Substitutions in a minibinder against a Rhodococcus acetyltransferase domain protein

The target is an acetyltransferase domain protein from Rhodococcus.

Target sequence: MLELRRTDGSDPEFRALAAALDGDLHSRYGNDQDAYTGFNELAADAVVVVAYEEGIAVGCGAFRPHDEHRVELKRMYVADTHRGRGIARAVLGALEEWARRAGFAGAVLETGVLQTEAMALYRRSGYEEVENFGPYIGMPLSVCFAKVL

Starting binder sequence: SRESAEERARLMAELRNVAWRISLRAMLSPGQEEDGIEFWRAYREESRGLSLDELRELIRELRDAEDVAEAQRVLRRIAERAR

Here is the predicted structure of the unmutated complex.
Amino acid sequence: MLELRRTDGSDPEFRALAAALDGDLHSRYGNDQDAYTGFNELAADAVVVVAYEEGIAVGCGAFRPHDEHRVELKRMYVADTHRGRGIARAVLGALEEWARRAGFAGAVLETGVLQTEAMALYRRSGYEEVENFGPYIGMPLSVCFAKVL
Amino acid sequence: SRESAEERARLMAELRNVAWRISLRAMLSPGQEEDGIEFWRAYREESRGLSLDELRELIRELRDAEDVAEAQRVLRRIAERAR
């Protein structure tokens, strides 16, 4: 049974999952990840959802305000042993609902061009590719998405 | 002026960060979620009309607020005085 818990960026289960994500990204991109890692660090003030199955943390996602009207989604990850079970979609939905309840009108995100599974999830979830924004402008390995909430 | 507009943008960004930390802390606290959501909404509505000095005062006082209830009182006081 899947349980979703709301927390912040200091949560040790979130931090362990974020470290696993960083390891996966390093395996896929190698040294190119070094150019992007500074943009992915989250402070304790990030909104975080951690997914638990049978008491084990198996997936996460986060957001922080991008501006007064939009959130930026970050750190979407599911442990490889639990992929294909709708966990990432459940985490994304919880983050979107939280953002809606807090009064945000939209969500933006960046992901790597080699993150084909993530891009497919976002497209299926109603996100559309947009021009790169903020620190991602001019970054050839980054693709950005947006959704009206 | 350009310098005044840049300073306002900087203060508004700082205020957003301070207000969000207060709101998030409340949203994660049992029984305070709606207070956190309401403070986030109220800060965005009430800060638009504040002068640079009022923004600086609000930021200082919000940093010292112990909880979302105090933050809401600070916001209301400063916003009402600004009218």

All structures and outcomes described here come from computational prediction, and none has been measured.

The first design carries Arg21Val in the binder's first helix and Ile37Phe in its second, and is expected to bind more tightly than the starting sequence. Valine rests against target Asp45, as arginine did. Phenylalanine keeps isoleucine's contacts with target Arg101 and Ala102 and also reaches Trp98. The added aromatic packing may help, though this design cannot separate the two substitutions. Both are carried forward in the running best.

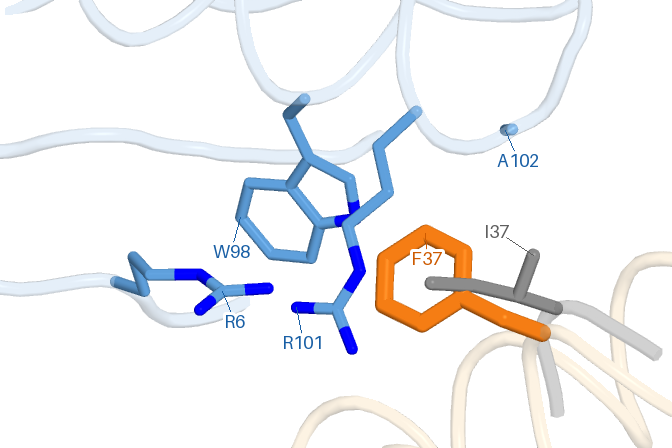
Ile37Phe, with the old side chain in gray, the new one in orange, and target Arg6, Trp98, Arg101 and Ala102 in blue. Each close-up shows one of several predicted models, with close polar atoms joined by dashes; the description keeps to bonds found in a majority of the models.

Built from the running best, the variant with Met27Phe and Arg44Asp is predicted to be much the weaker binder. Either residue at position 27, in the first helix, lies against target Trp98. In the second helix, Arg44 hydrogen-bonds to the backbone of target Glu68 and Ala102, whereas aspartate makes no lasting contact. Its short, acidic side chain cannot donate such bonds, a plausible source of the loss.

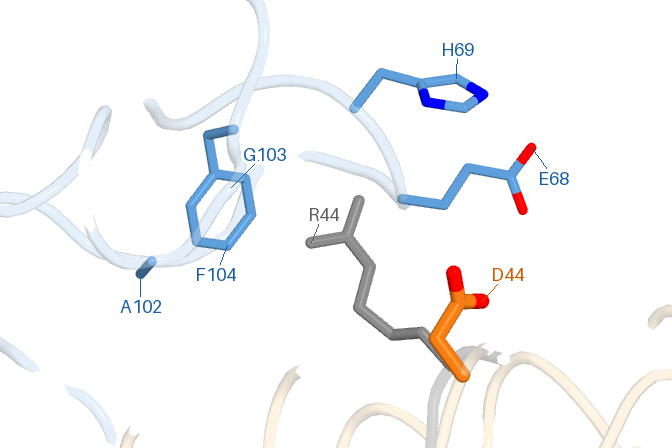
Arg44Asp, shown with target Glu68, Ala102 and Gly103.

With Trp20Met alone, the binder's predicted grip on the target is far worse. From the first helix, Trp20 hydrogen-bonds to the backbone of target Asp45 and nestles among Val47, Phe63, Pro65, Ala102 and Phe104. The methionine variant cannot be placed reliably on the target. This largely nonpolar pocket appears to need more than a flexible, oily chain: the indole offers both a broad face and an NH donor.

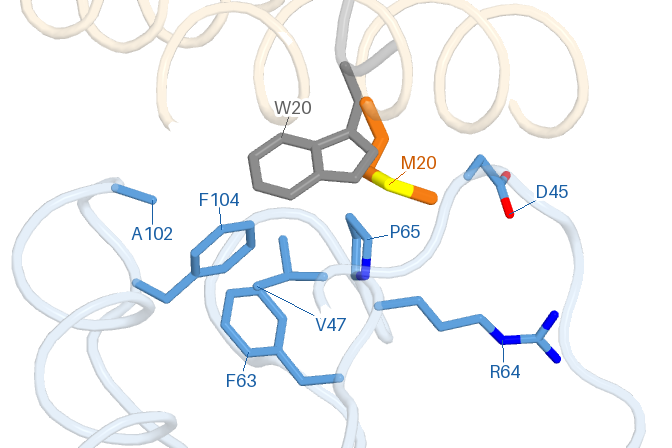
Trp20Met among target Asp45, Val47, Phe63, Pro65 and Phe104.

The first-helix pair Met27Phe and Leu28Met is worth a look, because it sharply impairs predicted binding. Phe27 again preserves the contact with target Trp98. Leu28 lies against target Arg6, Thr7 and Trp98, and methionine exchanges Arg6 for Asp8. These modest shifts do not readily explain so large a loss, and either substitution could be responsible.

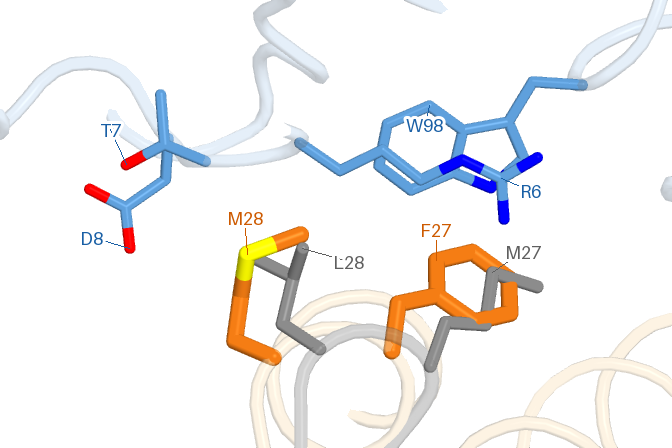
Leu28Met and Met27Phe beside target Arg6, Thr7, Asp8 and Trp98.

A design combining Met27Ser and Glu34Asp is expected to bind far less tightly than the running best. Serine only grazes target Trp98, which methionine covered. In the second helix, aspartate retains the salt bridge to target Arg101, and binder Arg41 gains a hydrogen bond to that residue's backbone. Lost packing may be the cost, although the shorter acid could also bridge less comfortably.

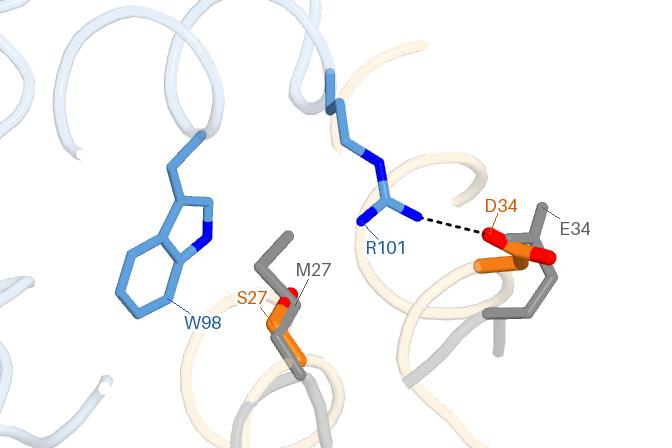
Glu34Asp and Met27Ser with target Trp98 and Arg101.

Made from the same running best, the Leu24Phe and Glu34Lys variant is modelled as by far the weaker binder. Leu24, in the first helix, touches target Asp45, Val47 and Trp98. Phenylalanine extends to Asp8 and Ala46 as well, but binder Trp20 loses its packing against Asp45, which suggests crowding. Lysine gives up the salt bridge to target Arg101 and brings a like charge near it. Either change could hurt.

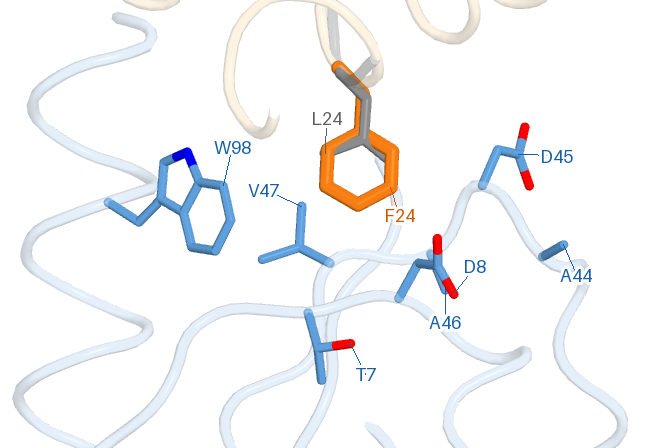
Leu24Phe amid target Asp8, Asp45, Ala46, Val47 and Trp98.

With Leu28Lys, the binder is predicted to hold the target far less well. Lysine forms a salt bridge with target Asp8 and still touches Trp98, but leucine's packing against target Arg6 and Thr7 is gone. Charged groups must shed water to pair, and this bridge probably repays too little to replace a fitted nonpolar side chain.

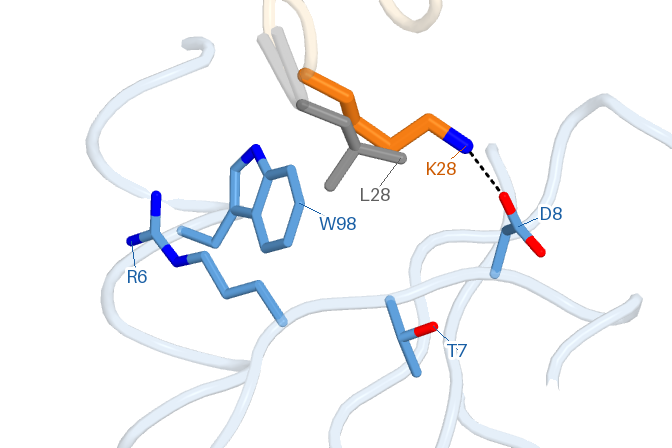
Leu28Lys next to target Arg6, Thr7, Asp8 and Trp98.

Arg16Lys with Glu34Ala merits attention, because it greatly weakens computed binding. Arg16, in the first helix, leans on target Asp67, while lysine merely brushes Pro65. Alanine cannot maintain the salt bridge to target Arg101. As with Glu34Lys, loss of that bridge accompanies a large decline, but a second substitution again clouds the cause.

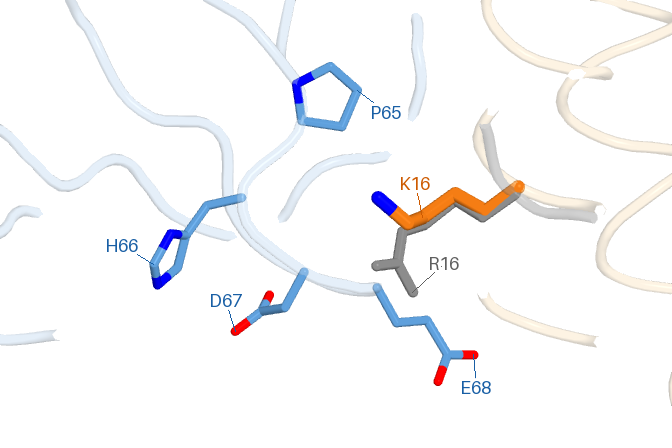
Arg16Lys near target Pro65, His66, Asp67 and Glu68.

The Phe37Asp variant is expected to bind much less tightly than the running best. Aspartate trades the ring's packing against target Trp98, Arg101 and Ala102 for a salt bridge to Arg101. Meanwhile binder Glu33 loses its bridges to target Arg6 and Arg101, and binder Glu34 loses its own to Arg101. The added acid seems both to uncover a nonpolar patch and to disrupt the existing charge pairs.

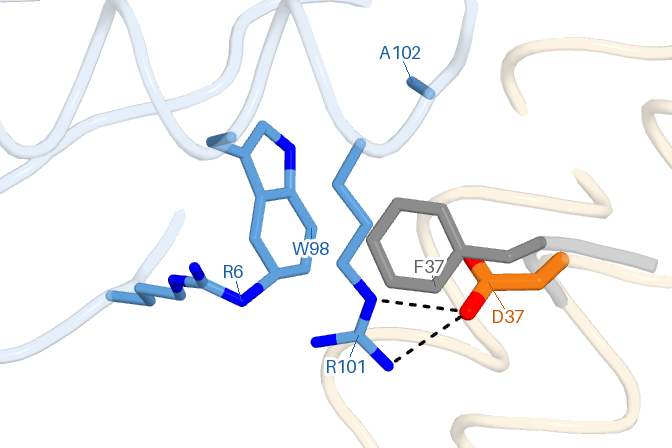
Phe37Asp with target Arg6, Trp98, Arg101 and Ala102.

Introducing Trp20Pro and Phe37Arg into the running best gives a far weaker predicted binder. No dependable arrangement of the complex emerges, so the explanation rests on chemistry. Proline removes the indole from the target pocket around Phe63 and tends to break helices, while arginine puts a positive charge where the phenyl ring met target Arg101.

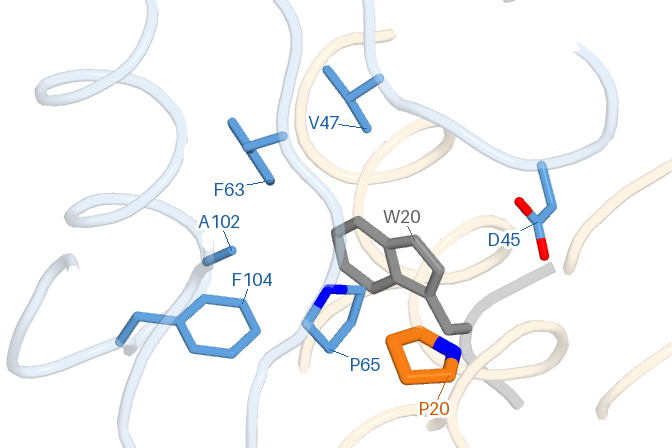
Trp20Pro with target Asp45, Val47, Phe63, Pro65 and Phe104.

With Trp40Tyr and Glu54Leu, the binder's modelled grip is worse. Trp40, in the second helix, lies against target Ala102 and Phe104 and hydrogen-bonds to the Ala102 backbone. Tyrosine keeps only the Phe104 contact, and binder Arg44 also loses its bond to Ala102. New links from binder Arg41 to target Arg101 and binder Arg48 to target Glu68 apparently do not compensate. Position 54, in the third helix, has no persistent target contact in either form.

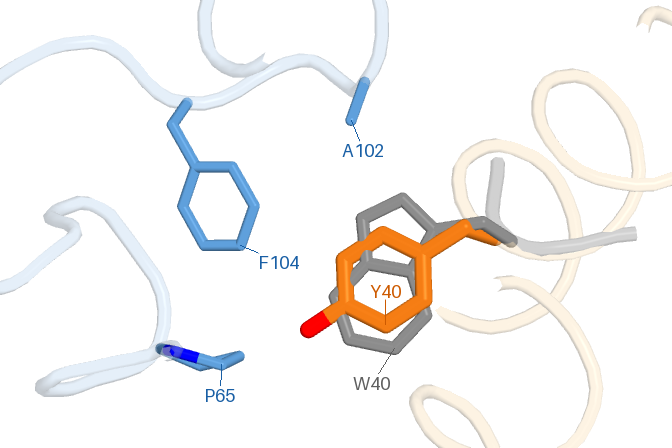
Trp40Tyr beside target Pro65, Ala102 and Phe104.

The combination of Leu24Phe and Phe37Trp is worth examining, because it severely impairs predicted binding. Both substitutions enlarge side chains that touch target Trp98 in the running best. There may be too little room for the extra bulk, but the variant's placement is too uncertain to show a particular clash.

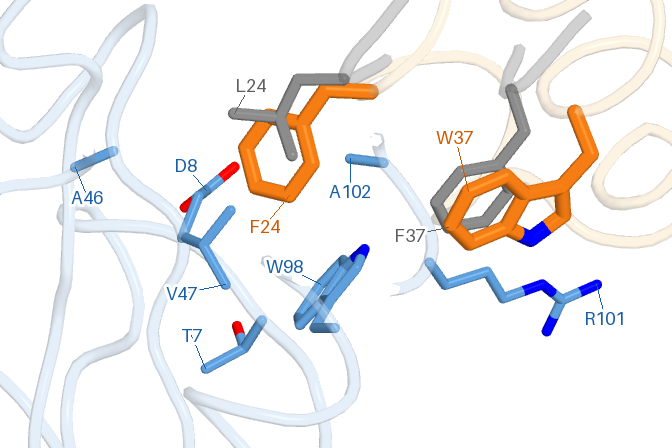
Leu24Phe and Phe37Trp with target Val47, Trp98, Arg101 and Ala102.

The design with Asp35Ala and Trp40Tyr is expected to bind less tightly than the running best. Position 35, in the second helix, does not steadily engage the target before or after. Tyrosine again keeps target Phe104 and lets go of Ala102, and binder Arg44 again loses its bond there. The same result alongside two different noncontacting substitutions points to Trp40Tyr as the likely cause.

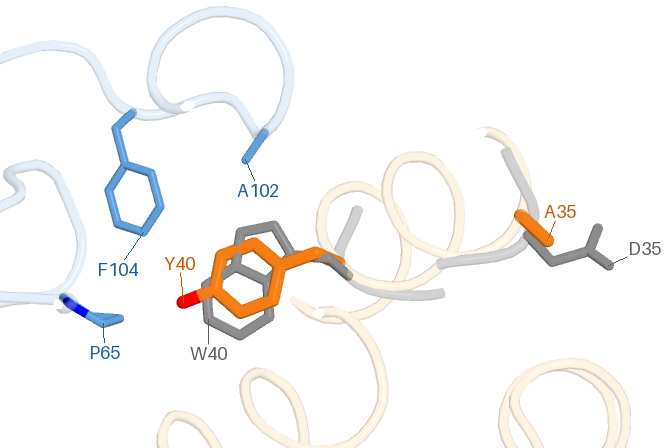
Trp40Tyr and Asp35Ala, shown with target Pro65, Ala102 and Phe104.

Built from the running best, the variant with Met12Arg and Met27Gln is predicted to be the stronger binder. Met12, in the first helix, has no regular partner, whereas arginine forms a salt bridge with target Glu68. Glutamine replaces methionine's packing against target Trp98 with a hydrogen bond, and binder Tyr43 gains one to target Glu68. Either substitution could supply the benefit, and both pass into the new running best.

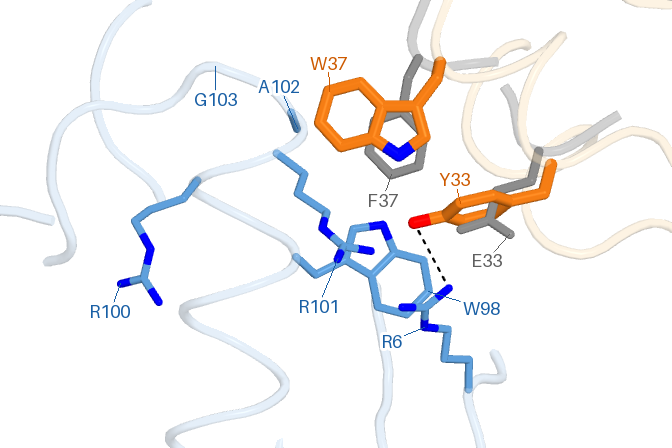
Met27Gln alongside target Arg6 and Trp98.

With Val21Arg, which restores the starting residue, the binder is predicted to grip the target less well. Arginine touches target Ala44 as well as Asp45, but binder Leu24 shifts from target Val47 to Ala46, and binder Trp40 loses its hydrogen bond to target Ala102. This single change supports valine in its own right, perhaps because a compact side chain lets the other binder residues settle.

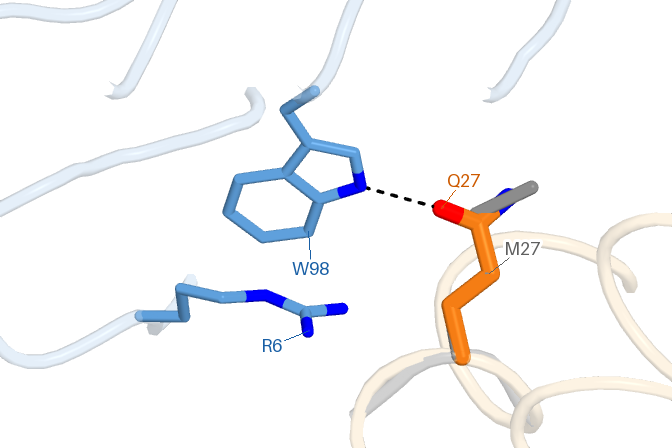
Val21Arg beside target Ala44 and Asp45.

Leu24Ile is worth a look, because it improves predicted binding. Isoleucine keeps target Asp45 and Val47 but no longer reaches Trp98. Binder Trp20 also loses contact with target Val47, and binder Tyr43 its bond to target Glu68. The contacts do not explain the gain, though branching nearer the backbone may fit this surface better. The design becomes the running best.

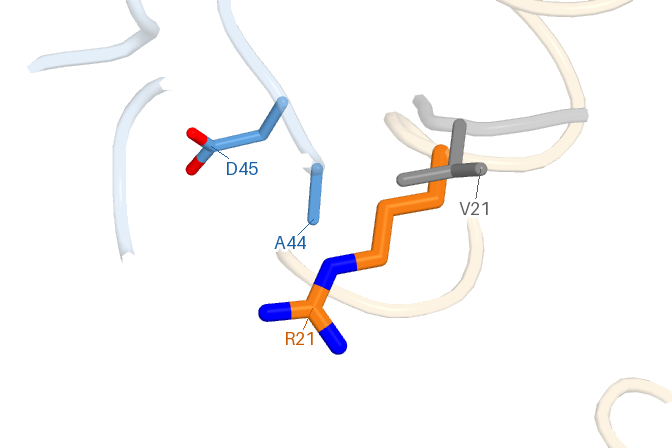
Leu24Ile among target Asp45, Ala46, Val47 and Trp98.

The variant with Phe37Ser and Arg44Val is expected to bind far less tightly than the running best. Its position on the target is unresolved. Serine is presumably too small to cover target Trp98, Arg101 and Ala102, and valine cannot reproduce the hydrogen bonds that Arg44 now makes to the backbone of target Glu68 and Gly103.

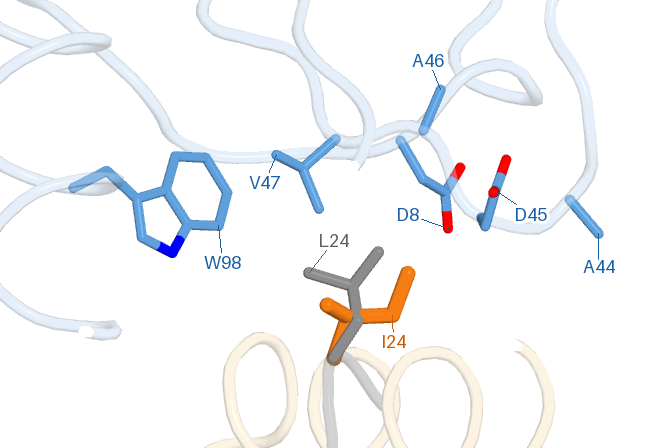
Phe37Ser, with the variant overlaid on the earlier design's pose, near target Trp98, Arg101 and Ala102.

Applying Ile24Leu and Phe37Ile to the running best restores two starting residues and gives a weaker predicted binder. Leucine regains target Trp98, while isoleucine at position 37 loses it, keeping Arg101 and Ala102. Binder Trp40 also loses its hold on target Ala102, despite added packing elsewhere. Leucine is already the less favored choice at position 24, so the share due to Phe37Ile remains uncertain.

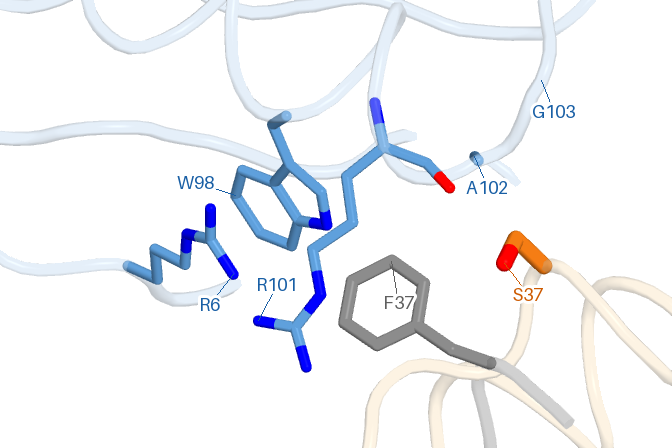
Ile24Leu and Phe37Ile with target Asp45, Val47, Trp98, Arg101 and Ala102.

The best design overall carries Met12Arg, Arg21Val, Leu24Ile, Met27Gln and Ile37Phe. It is predicted to bind far better than the starting design, and its interface is modelled with confidence.

Final binder sequence: SRESAEERARLRAELRNVAWVISIRAQLSPGQEEDGFEFWRAYREESRGLSLDELRELIRELRDAEDVAEAQRVLRRIAERAR

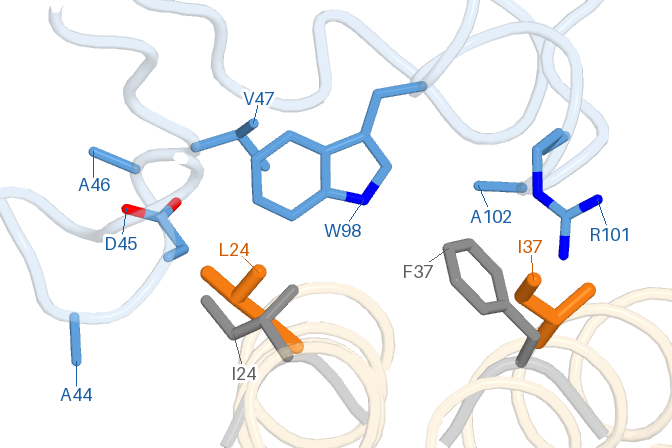
The whole final complex, with the target pale blue, the binder pale orange and side chains that differ from the start as orange spheres.



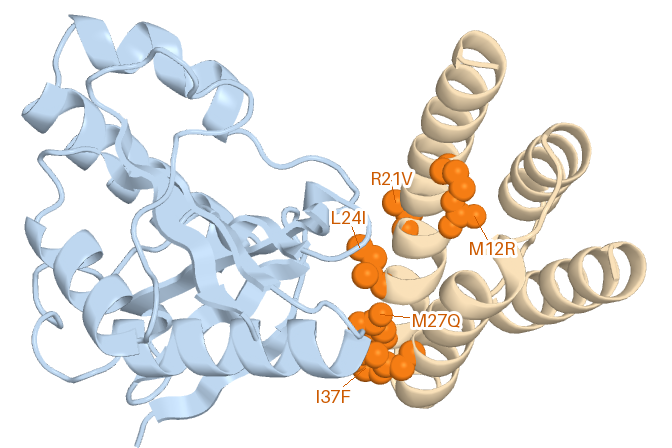